Side-chain swaps in a nanobody against a phage-related protein

The target is a bacterial phage-related protein, or possibly one domain of it: MNWSVETLSEIVDEELSSLPEDMKARFVRIAELIAEHGLPNVGRPYVKHLEGFLWEIRMTGKDGISRALYVTAKPKRVVVVRVFIKKTQKTPRKEIKLALQRAKEIEE

Its site spans helices, strands and loops, mixing acidic side chains with nonpolar patches and exposed backbone.

Our starting binder is a nanobody: EVQLVESGGGLVQPGGSLRLSCAASGFFLVLSRMYWVRQAPGKGLEWVSEISGQDGSTKYPDSVKGRFTISRDNAKNTLYLQMNSLRPEDTAVYYCAKGYAAKGSDGGAYRGQGTLVTVSS

Predicted starting complex, target first:
């Protein structure tokens, strides 16, 4: 049984599509690692816990970094709920709050 | 902007074959749960195939299993439905759709205009 990576909604697809090409390519590569090896086997350089059920995927590129905030859902689903370009080292509180609010929309 | 454009429909005799295409833009097809649905004249929507995101596993209802094959070409960001051994009851407008995790997104967030398949002698 394989893990999957999916987006919450069209809004999240739009956020992801607006990233620079190198950051989008990084996201796809990390999603492939999750699908191939399973989320539990994808370690700290690719994913990091933030708060509660919220996690992040880091996408570095030539001109900066971006984040895909996600939660897990059954069975073995990574659901991306927010994507943004990070302008500071710490993920802003407002992004965490938006992601947690959006996570309530997930259909289990 | 998420867009899906279906093509490849037409008139075919019973027992014939067609391949439908769905050109996708505004998202990563390789990461997406995708599916085909159809609507026969005067009827509701019926799903006819599904392909899961990264693992690529497929599902079909009994009415088309063994005759229809969903596939994708990630380089072209295009979804396909190969339909073989077509029957008159397969006559319908066919739509592709993208799945999302949010509540109320059954049938996907977007379908195109569809492509008409007519199976008749």
């Amino acid at each position: 049984m394989n893990w999957s990576v999916e987006t919450l909604s069209e809004i999240v697809d739009e956020e992801l599509s607006s990233l620079p090409e190198d950051m989008k390519a990084r996201f796809v590569r990390i999603a492939e690692l999750i699908a191939e090896h399973g989320l539990p086997n994808v370690g700290r350089p690719y994913v990091k816990h933030l708060e509660g059920f919220l996690w992040e995927i880091r996408m570095t590129g030539k001109d900066g970094i971006s984040r895909a905030l996600y939660v897990t859902a059954k069975p073995k689903r990574v659901v991306v709920v927010r994507v943004f370009i990070k302008k500071t080292q710490k993920t802003p509180r407002k992004e965490i709050k938006l992601a947690l609010q959006r996570a309530k929309e997930i259909e289990e | 902007e998420v867009q899906l454009v279906e093509s490849g429909g037409g008139l075919v005799q019973p027992g014939g074959s067609l391949r439908l295409s769905c050109a996708a833009s505004g998202f990563f097809l390789v990461l997406s749960r995708m599916y085909w649905v159809r609507q026969a004249p005067g009827k509701g929507l019926e799903w006819v195939s599904e392909i899961s995101g990264q693992d690529g596993s497929t599902k079909y209802p009994d009415s088309v299993k063994g005759r229809f094959t969903i596939s994708r070409d990630n380089a072209k960001n295009t979804l396909y439905l190969q339909m073989n051994s077509l029957r008159p009851e397969d006559t319908a407008v066919y739509y592709c759709a993208k799945g999302y995790a949010a509540k109320g997104s059954d049938g996907g967030a977007y379908r195109g205009q569809g492509t008409l398949v007519t199976v008749s002698s």

Numbering runs sequentially along each chain, following no antibody scheme. All structures are computed, and each outcome comes from comparing predicted interfaces, with nothing measured. Each design modifies the best so far, called the baseline.

1. Would you expect Gly26Glu and Lys103Glu to loosen the binder's hold? Yes, the predicted hold loosens greatly, and no reliable pose emerges. Gly26 and Lys103 had made backbone hydrogen bonds to target Ser17 and Glu105, respectively. A new acid near target Glu105 and Glu107 is plausibly repelled.

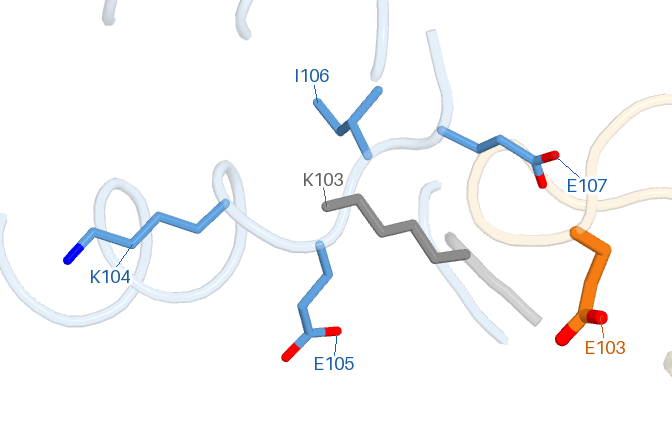
Lys103Glu overlaid on the earlier pose near target Glu105 and Glu107, with the old side chain gray, the new orange and target residues blue. Only one of the repeated predictions is pictured each time, with dashes for its possible hydrogen bonds; the discussion ignores those that don't recur across predictions.

2. Following Tyr100Asp, Ala101Tyr and Ala102Tyr, how does binding compare with the baseline? It is predicted to be far worse, with no dependable placement. Both alanines had hydrogen-bonded to the backbone of target Leu8, where rings may not fit. Aspartate also replaces a hydrogen-bond partner of target Asp13 with a like charge.

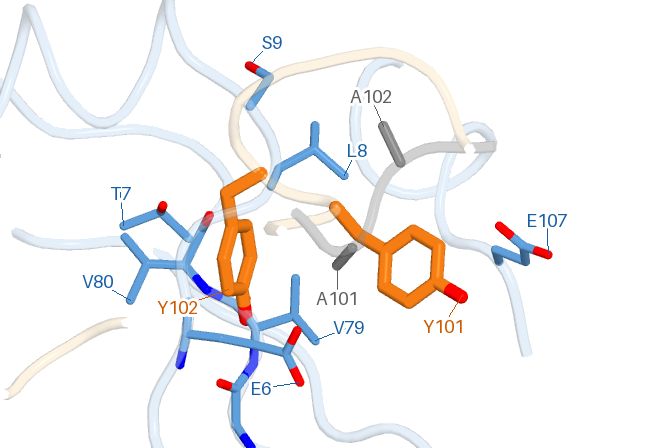
Ala101Tyr and Ala102Tyr overlaid on the earlier pose near target Leu8 and Val79.

3. Does the design with Leu31Ile, Asp55Pro and Tyr100Thr outperform the baseline? No, it is predicted to underperform. Tyr100 had covered target Leu8, Ser9, Glu10 and Asp13, whereas the short threonine keeps only Ser9. Ile31 trades target Ala31 for Val5, and position 55 still just grazes target Asn2.

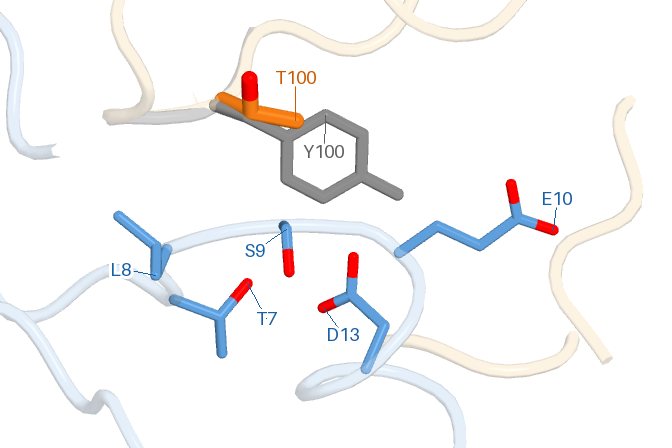
Tyr100Thr beside target Ser9 and Asp13.

4. Would Phe28Tyr, Tyr100Leu and Gly104Tyr mature affinity? No, computed affinity erodes sharply, and the pose is uncertain. Phe28 had rested against target Leu16, Lys24 and Val28, a largely nonpolar patch that may disfavor a hydroxyl. A ring replacing Gly104 might also crowd target Glu107.

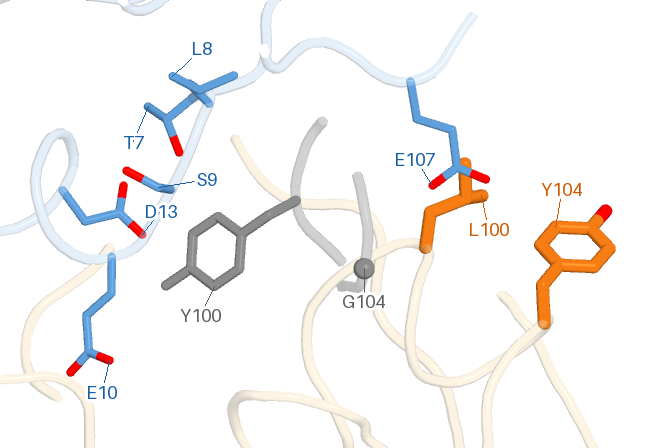
Tyr100Leu and Gly104Tyr overlaid on the earlier pose near target Asp13 and Glu107.

5. Would the binder bind better or worse after Val30Ile and Tyr100Leu? Better, by prediction, and both swaps enter the baseline. The larger Ile30 reaches target Val28, while Leu100 loses the hydrogen bond to target Asp13. Binder Leu31 gains target Val5 and takes over from binder Ala101 in bonding to target Thr7's backbone. The new nonpolar packing may outweigh the lost ring.

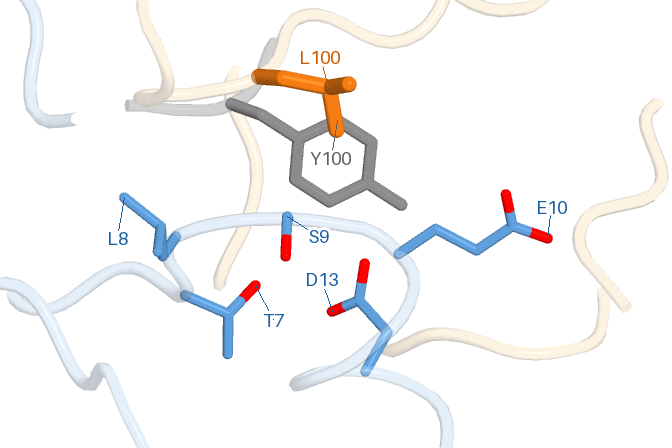
Tyr100Leu beside target Leu8, Ser9 and Asp13.

6. What do Leu100Trp and Lys103Arg do to binding strength? Modelled strength falls steeply. Trp100 hydrogen-bonds to target Ser9 and Asp13, but Arg103 trades the backbone bond with target Glu105 for a bond to Leu8. Binder Leu31 and Ala101 each lose a backbone bond, suggesting that the added bulk disturbs the loops' alignment.

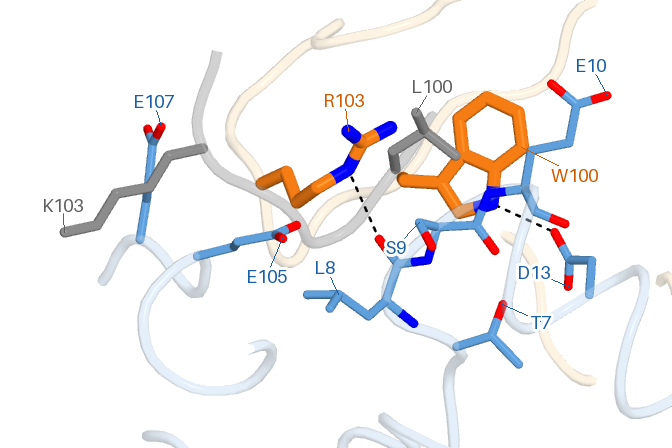
Leu100Trp and Lys103Arg near target Leu8, Asp13 and Glu105.

7. Should Phe27Ile, Leu31Trp and Ser105Gly loosen the hold? Yes, the computed hold is far weaker, with no trustworthy pose. Leu31 had nestled against target Val5, Thr7 and Phe27, where tryptophan may be too large. The binder's own Phe27 had leaned on target Asp13, while its Ser105 had no steady partner.

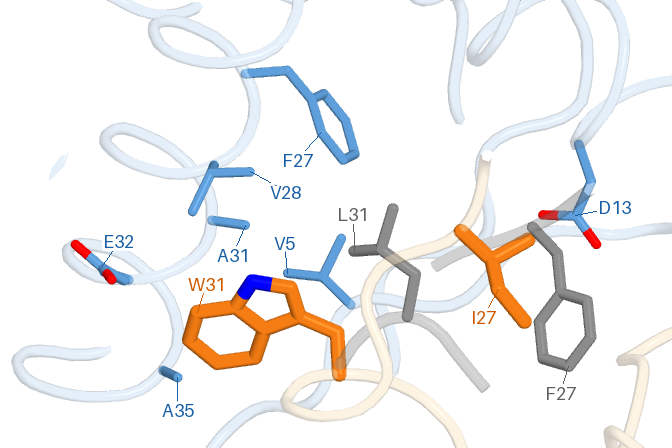
Leu31Trp and Phe27Ile near target Val5, Asp13 and Phe27.

8. After Ile30Asp, Ala102Tyr and Lys103Ala, how does the binder compare with the baseline? It is predicted to bind worse, in a different pose. Positions 30 and 103 lose steady contact, and Tyr102 meets target Glu6 instead of bonding to Leu8. Lost nonpolar packing and backbone pairing could both contribute.

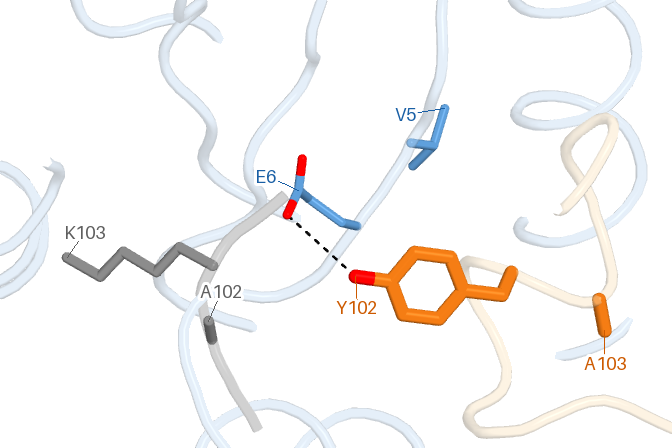
Ala102Tyr and Lys103Ala near target Val5 and Glu6, with the old binder overlaid on the new pose.

9. Does a design carrying Leu100Tyr, Lys103Arg and Gly104Asp outperform the baseline? No, they are predicted to perform alike, so the baseline stays. Tyr100 recovers its packing and its bond to target Asp13. Perhaps offsetting this, Arg103 keeps only the backbone bond to target Glu105, and binder Leu31 loses its bond to target Thr7. Asp104 merely brushes target Glu107.

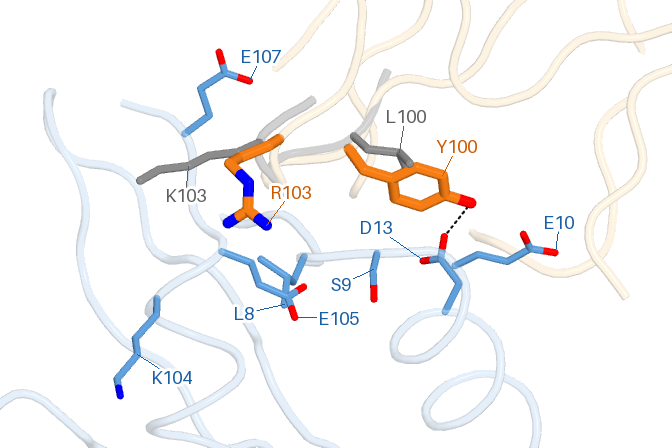
Leu100Tyr and Lys103Arg near target Asp13 and Glu105.

10. Would Gly26Gln and Ala101Tyr count as affinity-maturing? No, expected affinity drops greatly, and the binder has no convincing placement. Gly26 had only skimmed target Asp13 and Ser17. Ala101 had paired with the backbones of target Leu8 and Glu107, a close approach that probably leaves little room for a ring.

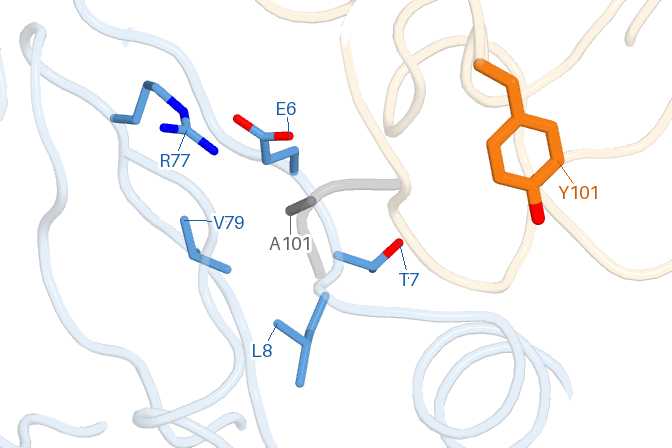
Ala101Tyr overlaid on the earlier pose near target Leu8 and Val79.

11. Is binding better or worse after Gln54Arg, Leu100Phe and Tyr110Leu? Far worse, the prediction says, and the pose is unresolved. Gln54 had hydrogen-bonded to target Val5's backbone, and binder Tyr110 to target Glu10. Leucine's side chain cannot hydrogen-bond, and arginine may fit poorly, but no single swap can be blamed.

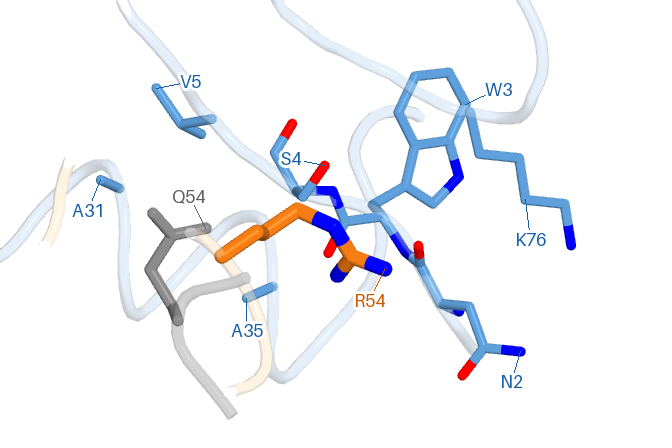
Gln54Arg overlaid on the earlier pose near target Val5, Ala31 and Ala35.

12. How do Phe27Tyr, Phe28Val and Ala101Arg affect binding strength? Predicted strength decreases greatly, leaving no reliable pose. Valine has less reach toward target Leu16 and Val28 than the ring it replaces. Arginine's charge might suit this acidic site, but its length probably obstructs the backbone pairing at binder position 101.

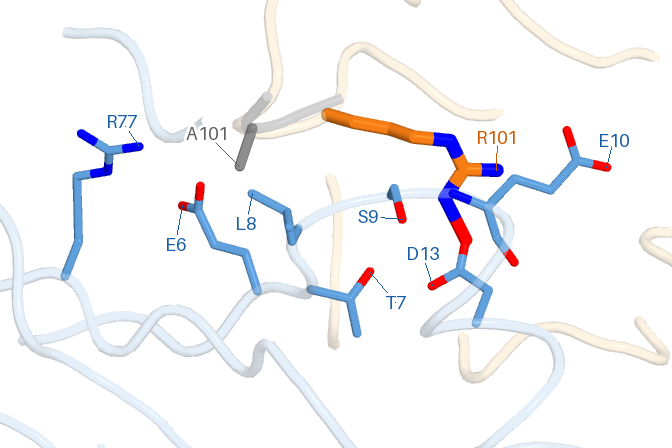
Ala101Arg near target Glu6, Leu8 and Arg77.

13. Would you expect Leu31Trp and Ala101His to loosen the hold? Yes, the modelled hold loosens severely, and placement is doubtful. Both original residues had bonded backbone to backbone, Leu31 with target Thr7 and Ala101 with target Leu8 and Glu107. Rings may wedge these backbones apart.

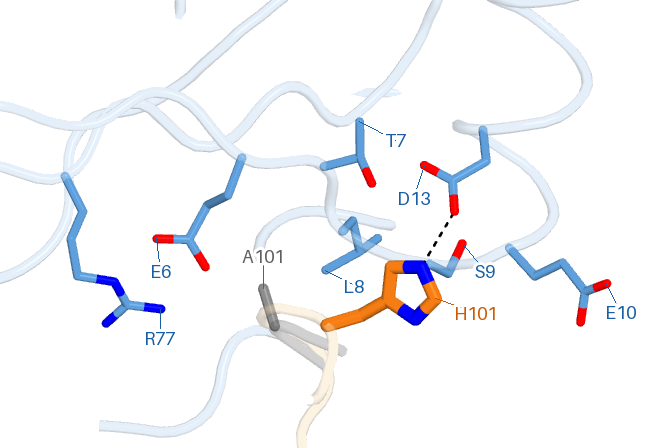
Ala101His near target Thr7 and Leu8.

14. Following Phe28Leu, Leu100Tyr and Lys103Arg, how does binding compare with the baseline? It is predicted to be better, and all three swaps carry forward. Tyr100 again bonds to target Asp13, and Arg103 bonds to the backbones of target Lys104 and Glu105, though Leu28 only grazes target Val28. Design 9 shares the tyrosine and arginine, so the difference presumably lies in adding Leu28, keeping Gly104, or both.

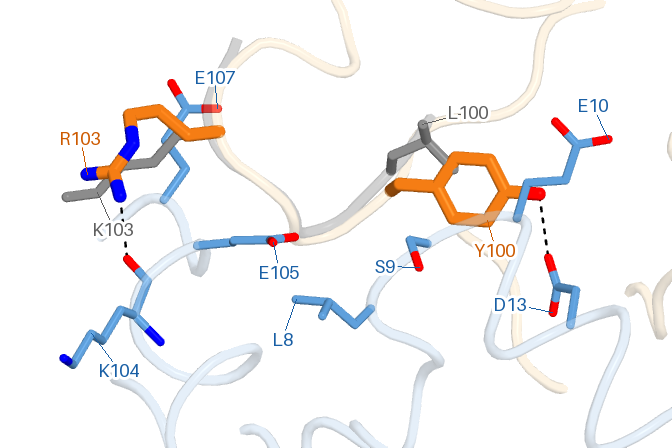
Leu100Tyr and Lys103Arg near target Asp13, Lys104 and Glu105.

15. Does the design with Leu31Trp, Arg33Tyr and Ala101Val outperform the baseline? No, it is predicted to underperform badly, without a credible pose. Replacing Arg33 removes a like charge near target Arg77, but also a salt bridge to target Glu6. Tryptophan may crowd target Phe27, and even valine may crowd target Leu8 and Val79.

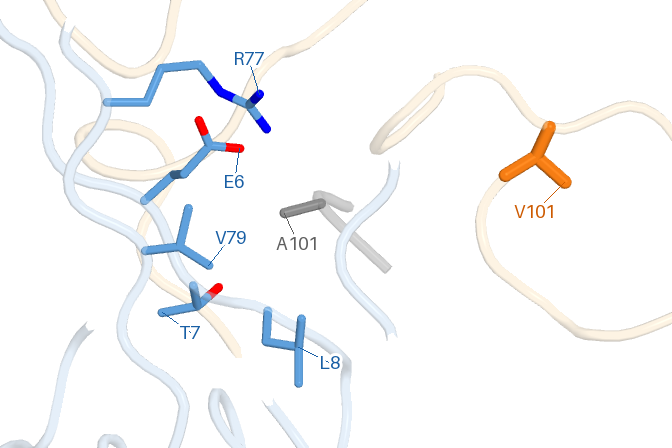
Ala101Val overlaid on the earlier pose near target Leu8 and Val79.

16. Would Phe27Gly and Ile30Met mature affinity? No, computed affinity erodes greatly. Glycine gives up the ring that lay against target Asp13, and flexible methionine only skims target Val28 and Glu32, where isoleucine had packed. Binder Gln54 and Asp55 also lose contact with target Ala31 and a bond to target Asn2, respectively, suggesting wider loosening.

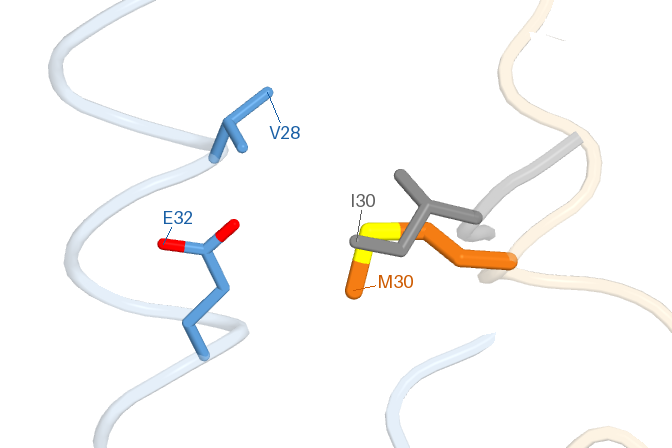
Ile30Met beside target Val28 and Glu32.

17. Would the binder bind better or worse after Asp55Arg and Gly107Arg? Better, in the prediction, and both swaps are kept. The contacts do not explain why: Arg55 loses the hydrogen bond to target Asn2 and just brushes Ala35, while binder Arg107 has no steady partner. Longer-range attraction to the acidic site is one possibility.

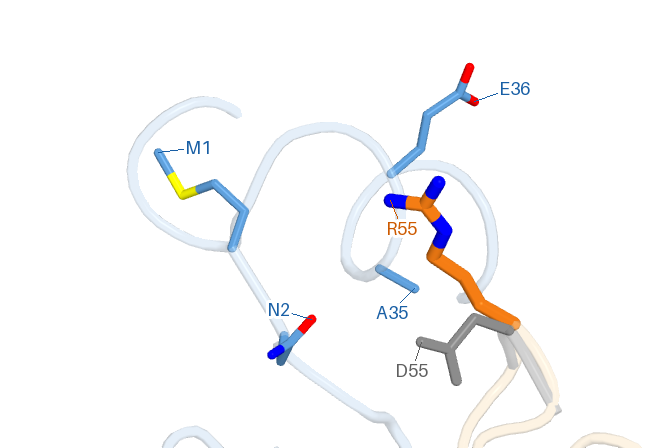
Asp55Arg near target Asn2, Ala35 and Glu36.

Design 17 is the best overall, predicted to bind far better than the start, and carries Phe28Leu, Val30Ile, Asp55Arg, Lys103Arg and Gly107Arg: EVQLVESGGGLVQPGGSLRLSCAASGFLLILSRMYWVRQAPGKGLEWVSEISGQRGSTKYPDSVKGRFTISRDNAKNTLYLQMNSLRPEDTAVYYCAKGYAARGSDRGAYRGQGTLVTVSS

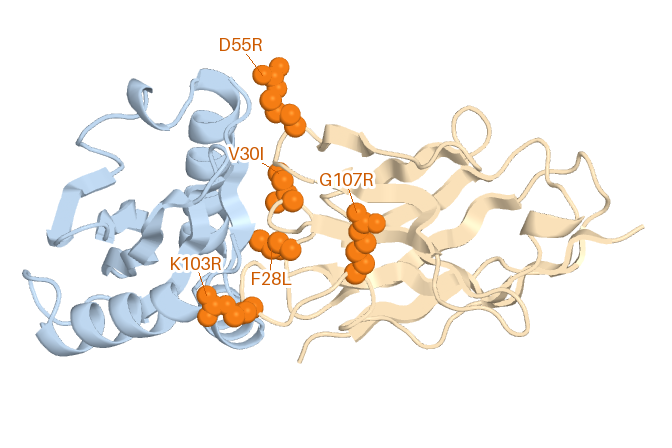
The final complex, with the target pale blue, the binder pale orange and side chains differing from the start as orange spheres.

So what does this target want? The predictions favor backbone pairing through binder positions 101 to 103, with small alanines against target Leu8, followed by a long, positive side chain near target Glu105 and Glu107. Binder Phe27, Lys98 and Tyr100 surround target Asp13, although leucine can serve at 100 alongside Ile30. Branched nonpolar Ile30 and Leu31 suit target Val28 and Phe27, while binder Gln54 supplies a hydrogen bond to target Val5. Extra positive charge around the rim may help.

The predictions disfavor designs that enlarge binder Gly26, Ala101 or Ala102, put tryptophan at 31 or 100, or replace binder Phe27, and no design that adds an acid improves. Since the swaps always come in groups, each preference remains an inference.